The target is the plasmid stabilisation system protein from Mannheimia haemolytica, and the binder is an antibody Fv with a heavy chain (HC) and a light chain (LC). Every structure and every binding outcome here is a prediction computed from modelled complexes, not a measurement.

Target sequence: MPKKLHNIYYTEEALIDLENIAISVSEFTGYASSGIRILEELENSINNLAIFPTMGVKGAIINTRELYHNGYRIVCEVKENEISIITIVHCSRLYP

Starting design: VH: QVQLVQSGSELKKPGASVKVSCKASGYTFTTSLMNWVRQAPGQGLEWMGWINPSTGKPTYAQGFTGRFVFSLDTSVSTAYLQISSLKAEDTAVYYCARALFILHGGRLQFGYFDVWGQGTTVTVSS VL: DIQMTQSPSTLSASVGDRVTITCRASQSIDDFLAWYQQKPGKAPKLLIYKASSLQSGVPSRFSGSGSGTEFTLTISSLQPDDFATYYCQQVYSMSLTFGQGTKLEIK

Predicted complex (target, then binder):
Amino acid sequence: MPKKLHNIYYTEEALIDLENIAISVSEFTGYASSGIRILEELENSINNLAIFPTMGVKGAIINTRELYHNGYRIVCEVKENEISIITIVHCSRLYP
Amino acid sequence: QVQLVQSGSELKKPGASVKVSCKASGYTFTTSLMNWVRQAPGQGLEWMGWINPSTGKPTYAQGFTGRFVFSLDTSVSTAYLQISSLKAEDTAVYYCARALFILHGGRLQFGYFDVWGQGTTVTVSS
Amino acid sequence: DIQMTQSPSTLSASVGDRVTITCRASQSIDDFLAWYQQKPGKAPKLLIYKASSLQSGVPSRFSGSGSGTEFTLTISSLQPDDFATYYCQQVYSMSLTFGQGTKLEIK
């Protein structure tokens, strides 16, 4: 049956998080290609929210949901026709 | 329109310093790495390194870890290259260039330079 | 560092010719390669990214191919605007490097 597709919006904080994840992974491996791969994987996981907006778990902060991929916590807010990606943090870091 | 506009050409003597500016417009300055590229007269392109506008952290290529300093002023969306103790071999055109970072509908492009400044000629002569 | 070697260093050709420029990497860089065009006195312009993807606004007569260690830039029918110097660039490692350049001259 038709599913209502949600528009995915990245906040400025989330875009900065993605860039810094790519830089950090690339510095650890010595290869920029490693950072590109992890960004592609995170984007693919996020894009599944357009089809399945309630996937993941109820977030630690009210009105958020959390999706986990490759040791990263993806924090989003789901609204009627929109999903806002709020932040992306490594699971080893404190959150909130 | 995404644009990088650099400061004007400089004529300097050996031992002096120079600071080249690169002002960005048309995009969110903090979402793309800013690179510096050198081209000596009649020679090819040489990557000098980048600076991350979101953290202020520079990364220098080998050979550029001494007299070359990258800096930023995010309040005016401007990157700077400072060269101290200028030598004749520093004579070159210096470019700033934005690393492309695209989500949605494209592959993430880390390190591809899709927008360049017009270049700043620094001439060092006695 | 990953060395990028272009051939030929200089190429003379006529309008309408099919032109091929080669770039070789000292180790595999998968498809993490860009091609740039530079005219005298001007900044470089991105033509091709990820070995074969055409940058927006670049004429379709330009194409890129290759992966691993060998890459080619092809201009299917050379135009007067295409006389320039061409550079390849690897973006596989954190130490970005350019090829030495190929100058394409009018015959």

Residues are counted sequentially along each chain. Binder residues carry HC or LC; those named without either belong to the target.

In its modelled pose, the starting design sits on two helices and the short loop joining them. HC Thr28 and HC Leu33 lie along the first helix, near Glu12, Glu19 and Ile23, while HC Asn52 and HC Ser54 hydrogen-bond to Asn20. HC Phe110 fills a greasy patch formed by Ile23, Ala32 and Ile36. The LC covers the loop: LC Tyr92 and LC Met94 rest on Gly30, Tyr31 and their neighbours, and both also pair backbone to backbone with the target. This design is the first reference, and a candidate replaces it only if its predicted binding is better.

What happens when HC S54Y trades a small hydroxyl that hydrogen-bonds to Asn20 for a large aromatic ring? Predicted binding is unchanged, so the reference stays. HC Tyr54 now lies against Ile16 and Asn20, and HC Thr28 gains a hydrogen bond to Glu12. The ring's broader contact probably just offsets the lost hydrogen bond.

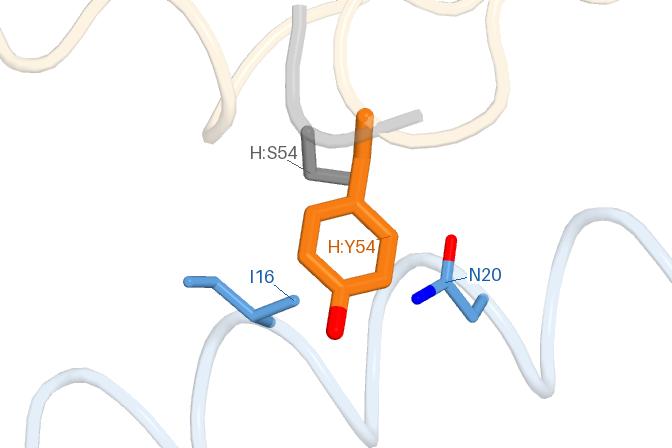
HC S54Y beside Ile16 and Asn20, with the old side chain in gray, the new one in orange and the target's residues in blue. These views use one predicted model apiece and draw its polar contacts as dashes; the text goes by what most predictions agree on, which may be fewer bonds.

HC Lys57, in the second HC loop, has no lasting contact with the target. Does K57R, which keeps the positive charge on a different head group, alter the picture? In silico, the candidate performs level with the reference. HC Arg57 forms a salt bridge with Glu27, and HC Leu103 now touches Leu18. A salt bridge at an exposed edge may add little, because both partners must give up water to form it.

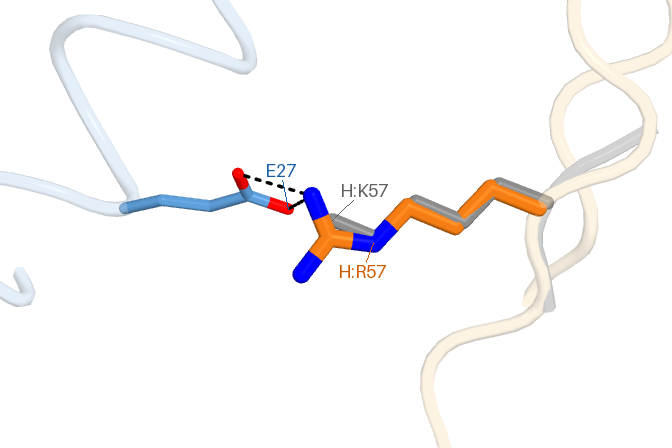
HC K57R near Glu27.

Now two LC changes together: Y92V and M94Y. LC Tyr92 lies on Tyr31 and Ser33, LC Met94 spans Ser26 to Ala32, and both make backbone hydrogen bonds. Can valine and tyrosine take over? The candidate underperforms badly in silico. The model finds no dependable placement for it, so there are no new contacts to compare. Valine lacks the ring that covered Tyr31, which may contribute, but the pair can't be separated.

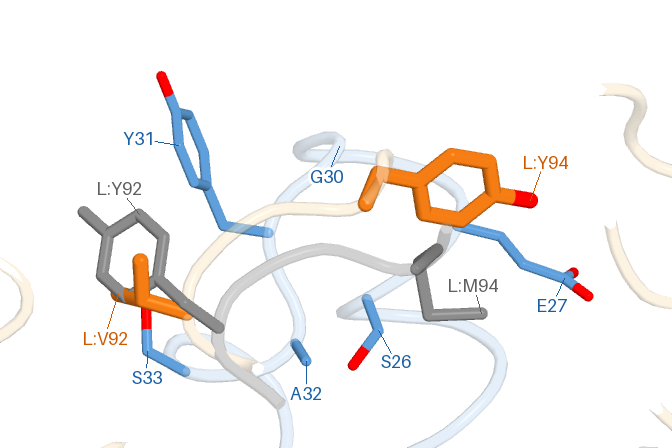
LC Y92V and M94Y around Ser26, Glu27, Gly30, Tyr31, Ala32 and Ser33.

Suppose LC M94Y is paired instead with HC F110N, which puts a small polar amide where a phenylalanine touches Ile23, Ala32 and Ile36. How does this candidate compare? It is predicted to destabilize the complex strongly, again without a trustworthy pose. Asparagine is a poor match for a greasy patch, a likely factor, though LC M94Y may share the blame.

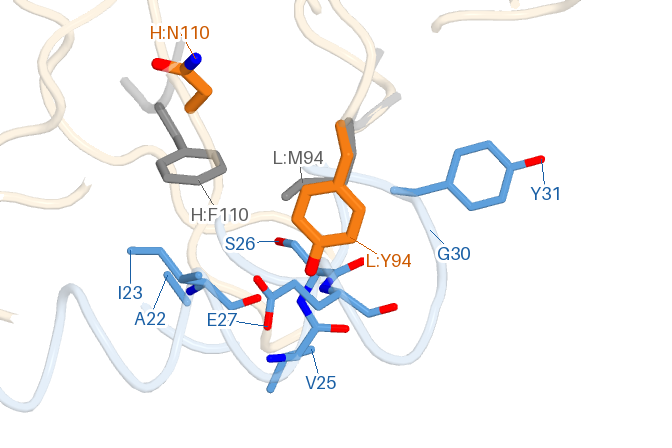
HC F110N and LC M94Y, laid onto the earlier design's pose, near Ala22, Ile23, Val25, Ser26, Glu27, Gly30 and Tyr31.

HC Phe101 touches Leu18, Glu19 and Leu39. Would the larger ring system of HC F101W do more there? Predicted binding is unchanged. HC Trp101 keeps all three contacts and adds Leu15, so the extra surface is real in the model but apparently worth little.

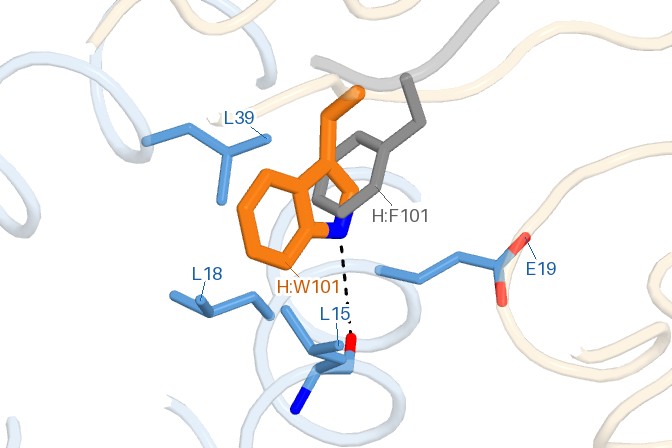
HC F101W against Leu15, Leu18, Glu19 and Leu39.

HC His104 makes no steady contact. Does H104Y, with its bigger aromatic ring, find one? Hardly, and the candidate ranks level with the reference. HC Tyr104 only grazes Tyr10, while HC Thr28 picks up a hydrogen bond to Glu12. With so little touching before or after, a flat result is unsurprising.

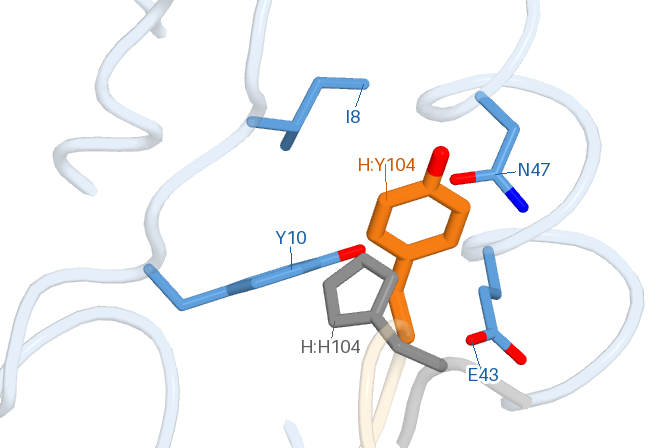
HC H104Y near Ile8, Tyr10, Glu43 and Asn47.

Two neighbours in the first HC loop change next: S32Q and L33F. HC Ser32 just brushes Glu19; HC Leu33 rests on Ile23 and its backbone hydrogen-bonds to Glu19. Is there room for longer, bulkier side chains? Predicted binding is strongly reduced, and the model offers no reliable pose. Both replacements are larger, so crowding is a reasonable guess, but neither change can be singled out.

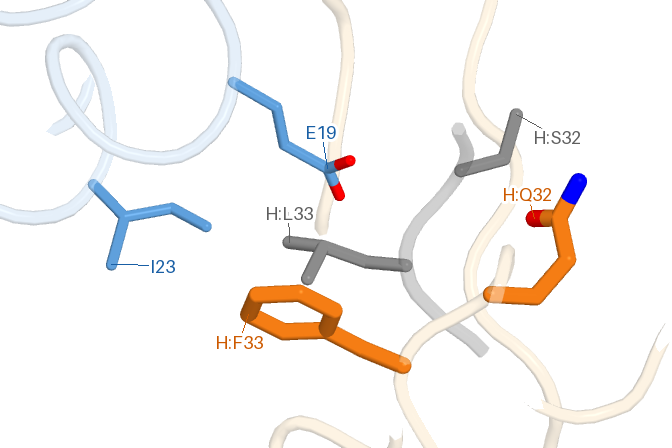
HC S32Q and L33F near Glu19 and Ile23.

What about HC S32I with HC T55Y? The old residues make only slight contact, HC Ser32 with Glu19 and HC Thr55 with Asn20. Even so, the candidate underperforms by a wide margin, and its placement can't be trusted. The lost contacts are too small to explain the drop; added bulk may matter, but the model doesn't show how.

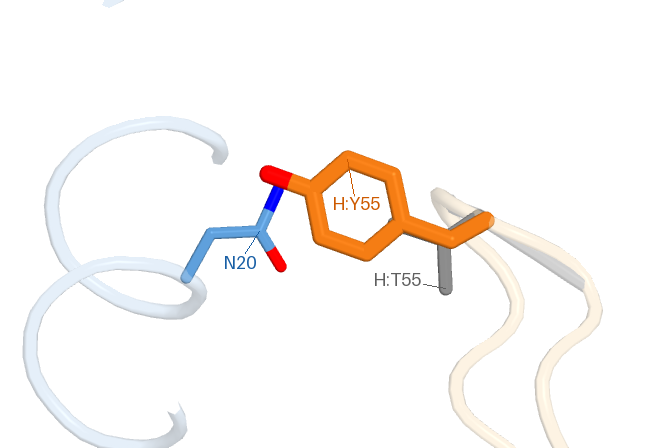
HC T55Y, laid onto the earlier design's pose, near Asn20.

HC Thr28 sits against Glu12. Does T28K, which brings a positive charge to that acid, help? Predicted binding is unchanged. HC Lys28 does form a salt bridge with Glu12, but this seems merely to replace the contact that threonine already had.

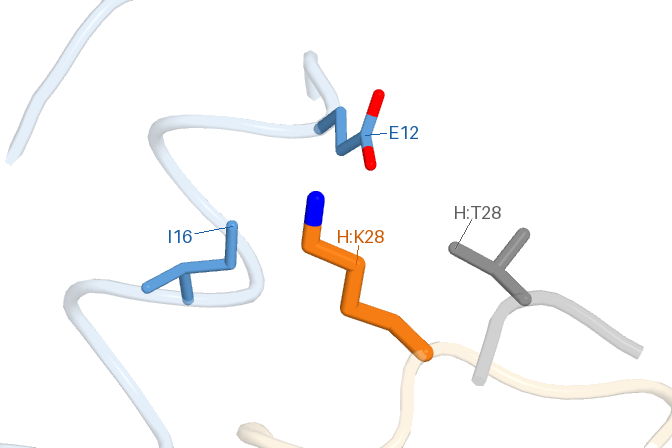
HC T28K near Glu12 and Ile16.

Two positions along, HC Thr30 makes faint contact with Glu12, Ile16 and Glu19. What does the long, charged side chain of T30R do? This candidate outperforms the reference in silico and replaces it. HC Arg30 lies along Ile16, and HC Thr59 gains a hydrogen bond to Glu27, although LC Tyr92 loses one backbone bond to Ser33. Since this is the only change, the predicted gain belongs to it. Arginine's length and its positive charge near two glutamates are the likely reasons.

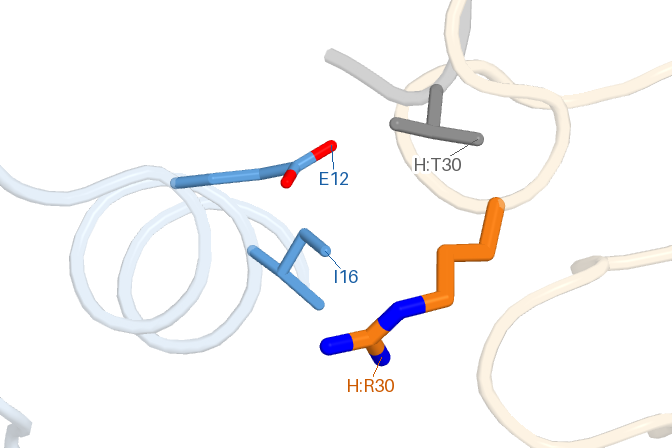
HC T30R near Glu12 and Ile16.

With HC Arg30 in place, LC M94Y returns, now beside HC T55L. LC Met94 covers Ser26, Glu27, Gly30, Tyr31 and Ala32; HC Thr55 only skims Asn20. Is tyrosine acceptable in this setting? Predicted binding is reduced, though this time the pose is readable. LC Tyr94 hydrogen-bonds to Glu27 and keeps its backbone pairing with Gly30, but leaves Tyr31 and Ala32. HC Leu55 touches no more than threonine did. New polar contacts, including a salt bridge from LC Asp30 to Arg37, evidently don't compensate, perhaps because methionine's greasy cover over the loop is lost.

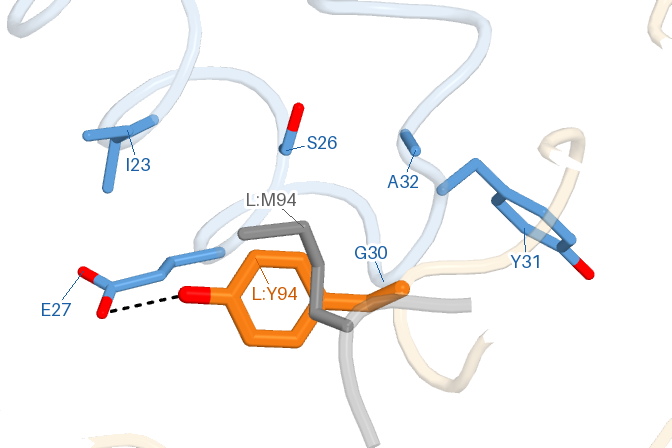
LC M94Y near Ile23, Ser26, Glu27, Gly30, Tyr31 and Ala32.

Next come HC L108P and LC S93K. HC Leu108 leans on Leu39, and LC Ser93 on Tyr31. Does a rigid proline plus a charged lysine improve matters? Predicted binding is improved, and the candidate becomes the reference. HC Pro108 touches Leu39 and Glu40, and LC Lys93 stays on Tyr31. HC Trp50 now reaches Glu27, and HC Arg107 reaches Ile36. The wider contact fits the gain, but the changes arrive together, so neither earns sole credit.

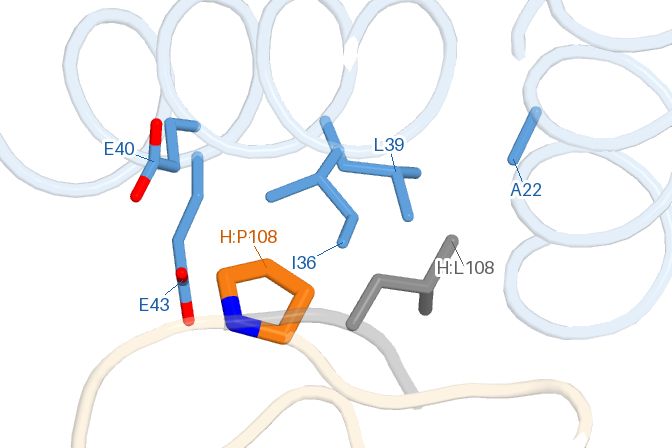
HC L108P near Ala22, Ile36, Leu39, Glu40 and Glu43.

HC Asn52 hydrogen-bonds to Asn20. Could N52R, longer and positively charged, exploit the nearby acid? It does, yet the candidate underperforms in silico. HC Arg52 forms a salt bridge with Glu27, hydrogen-bonds to Ser24 and touches Ile23, but the bond to Asn20 disappears, as does HC Thr28's bond to Glu12. The new charge pairing probably fails to repay those losses.

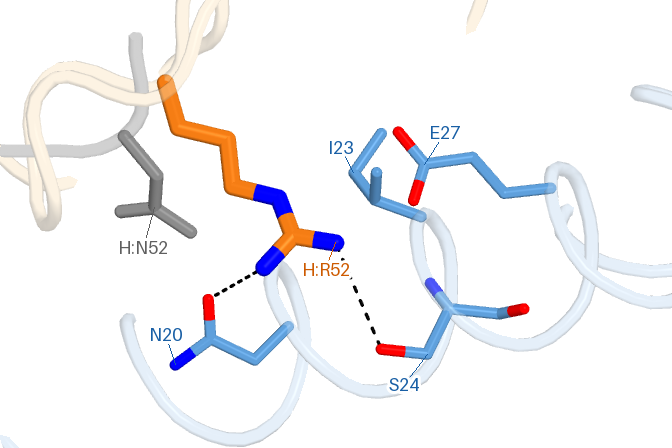
HC N52R near Asn20, Ile23, Ser24 and Glu27.

What if HC P108L restores leucine while LC M94D puts an acid over the loop? HC Pro108 touches Leu39 and Glu40; LC Met94 covers Ser26, Gly30, Tyr31 and Ala32. The candidate is predicted to destabilize the complex strongly. HC Leu108 shifts to Leu39 and Glu43, and LC Asp94 keeps only Gly30. HC Arg30 also loses a salt bridge with Glu13. A short, negatively charged side chain is a poor substitute for methionine here, which is probably part of the answer, though HC 108 changed too.

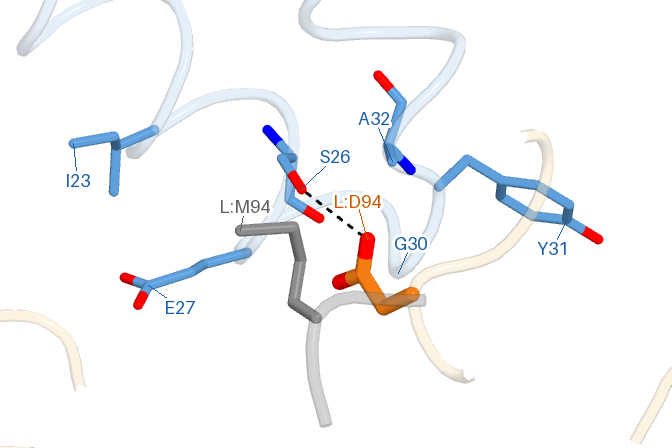
LC M94D near Ile23, Ser26, Glu27, Gly30, Tyr31 and Ala32.

Can two asparagines, HC L33N and HC P108N, replace greasy residues, one resting on Ile23 and the other on Leu39 and Glu40? Predicted binding is unchanged. HC Asn33 merely skims Glu19 and Ile23, while HC Asn108 keeps Leu39 and hydrogen-bonds to Glu43. HC Trp50 gains a hydrogen bond to Glu27, but HC Arg107 loses Ile36 and its salt bridge with Glu40. Gains and losses seem to cancel.

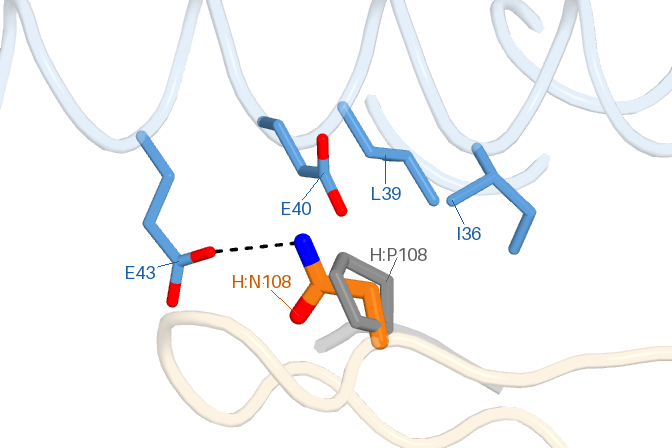
HC P108N near Ile36, Leu39, Glu40 and Glu43.

HC L33A and LC F32Y come next: one trims the side chain on Ile23, the other adds a hydroxyl to a ring resting on Ala32, Ser33 and Ile36. Is less bulk on one side and more polarity on the other a good trade? Predicted binding is improved, and this candidate takes over as the reference. HC Ala33 still touches Ile23, and its backbone hydrogen-bonds to Glu19. HC Trp50 moves onto Ile23 and Ser26, perhaps using space the smaller side chain frees. LC Tyr32 keeps Ser33 and Ile36. The two effects remain unseparated.

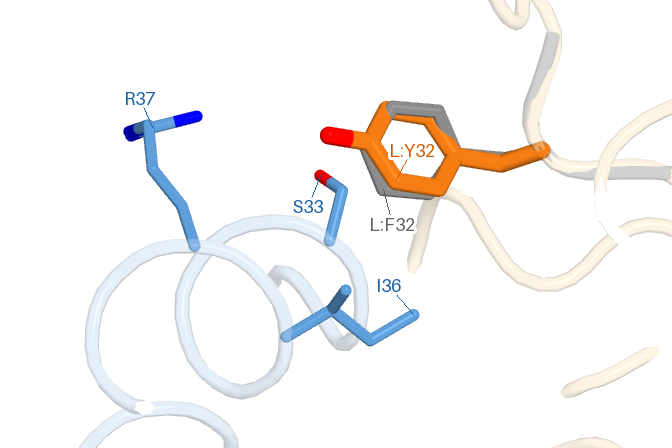
LC F32Y near Ser33, Ile36 and Arg37, with the old binder laid onto the new pose.

Finally, LC Y32R and LC Y92R replace two aromatic rings with positive charges. LC Tyr32 rests on Ser33 and Ile36; LC Tyr92 rests on Tyr31 and Ser33 and makes several backbone hydrogen bonds. Do arginines serve as well on a surface with so many acids? Predicted binding is strongly reduced. Yet LC Arg32 keeps its contacts and adds a salt bridge with Glu40, and LC Arg92 keeps all of its own. The one listed loss, HC Tyr112 leaving Ile36, hardly accounts for so large a drop, so the contacts leave it unexplained.

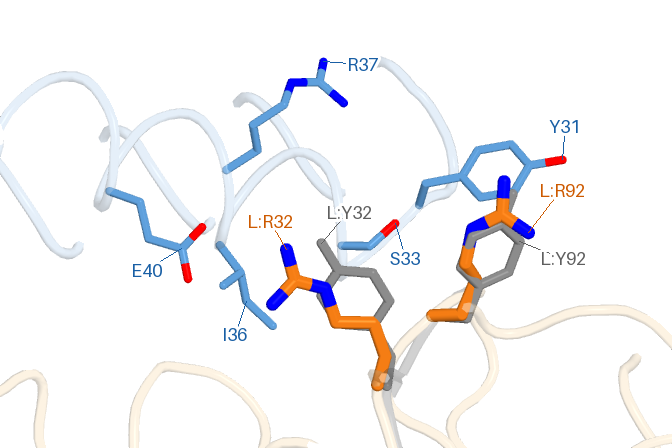
LC Y32R and Y92R near Tyr31, Ser33, Ile36, Arg37 and Glu40.

The best design overall is therefore the candidate with HC L33A and LC F32Y, which also carries HC T30R, HC L108P and LC S93K. Its predicted binding is far better than the starting design's.

Final design: VH: QVQLVQSGSELKKPGASVKVSCKASGYTFRTSAMNWVRQAPGQGLEWMGWINPSTGKPTYAQGFTGRFVFSLDTSVSTAYLQISSLKAEDTAVYYCARALFILHGGRPQFGYFDVWGQGTTVTVSS VL: DIQMTQSPSTLSASVGDRVTITCRASQSIDDYLAWYQQKPGKAPKLLIYKASSLQSGVPSRFSGSGSGTEFTLTISSLQPDDFATYYCQQVYKMSLTFGQGTKLEIK

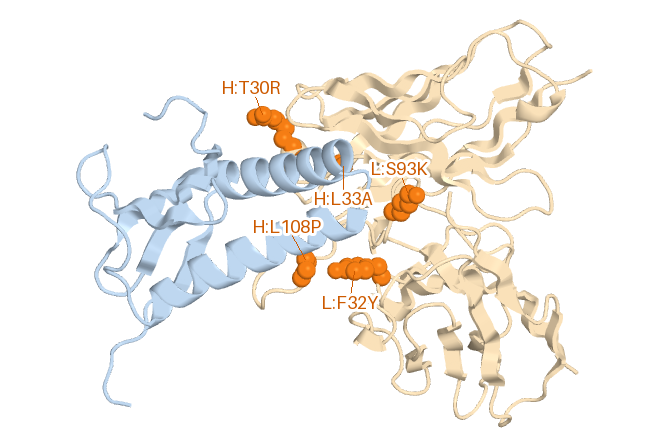
The whole final complex, with the target in pale blue, the binder in pale orange and the side chains that differ from the start as orange spheres.

What does this target want from a binder? Over the loop, the predictions favor methionine at LC 94 and tyrosine at LC 92: every candidate that changes either one underperforms, though always alongside another change. At HC 110 they favor a greasy aromatic ring against Ile23, Ala32 and Ile36, a lesson resting on one paired test. Along the first helix, the clearest lesson is arginine at HC 30, which improves the prediction on its own. Asparagine at HC 52 is worth keeping for its bond to Asn20. At HC 33, alanine appears in an improved pair, asparagine in a neutral one and phenylalanine in a poor one, so modest size looks safer. Proline at HC 108, lysine at LC 93 and tyrosine at LC 32 all belong to improved pairs, but their separate worth is unknown.

The predictions also advise against trusting a new salt bridge by itself. Positive charge suits this acidic surface at HC 30, yet charge pairs gained at HC 28 and HC 57 change nothing, and the one at HC 52 comes with a loss. A new contact seems to help only when it doesn't cost the binder a better one.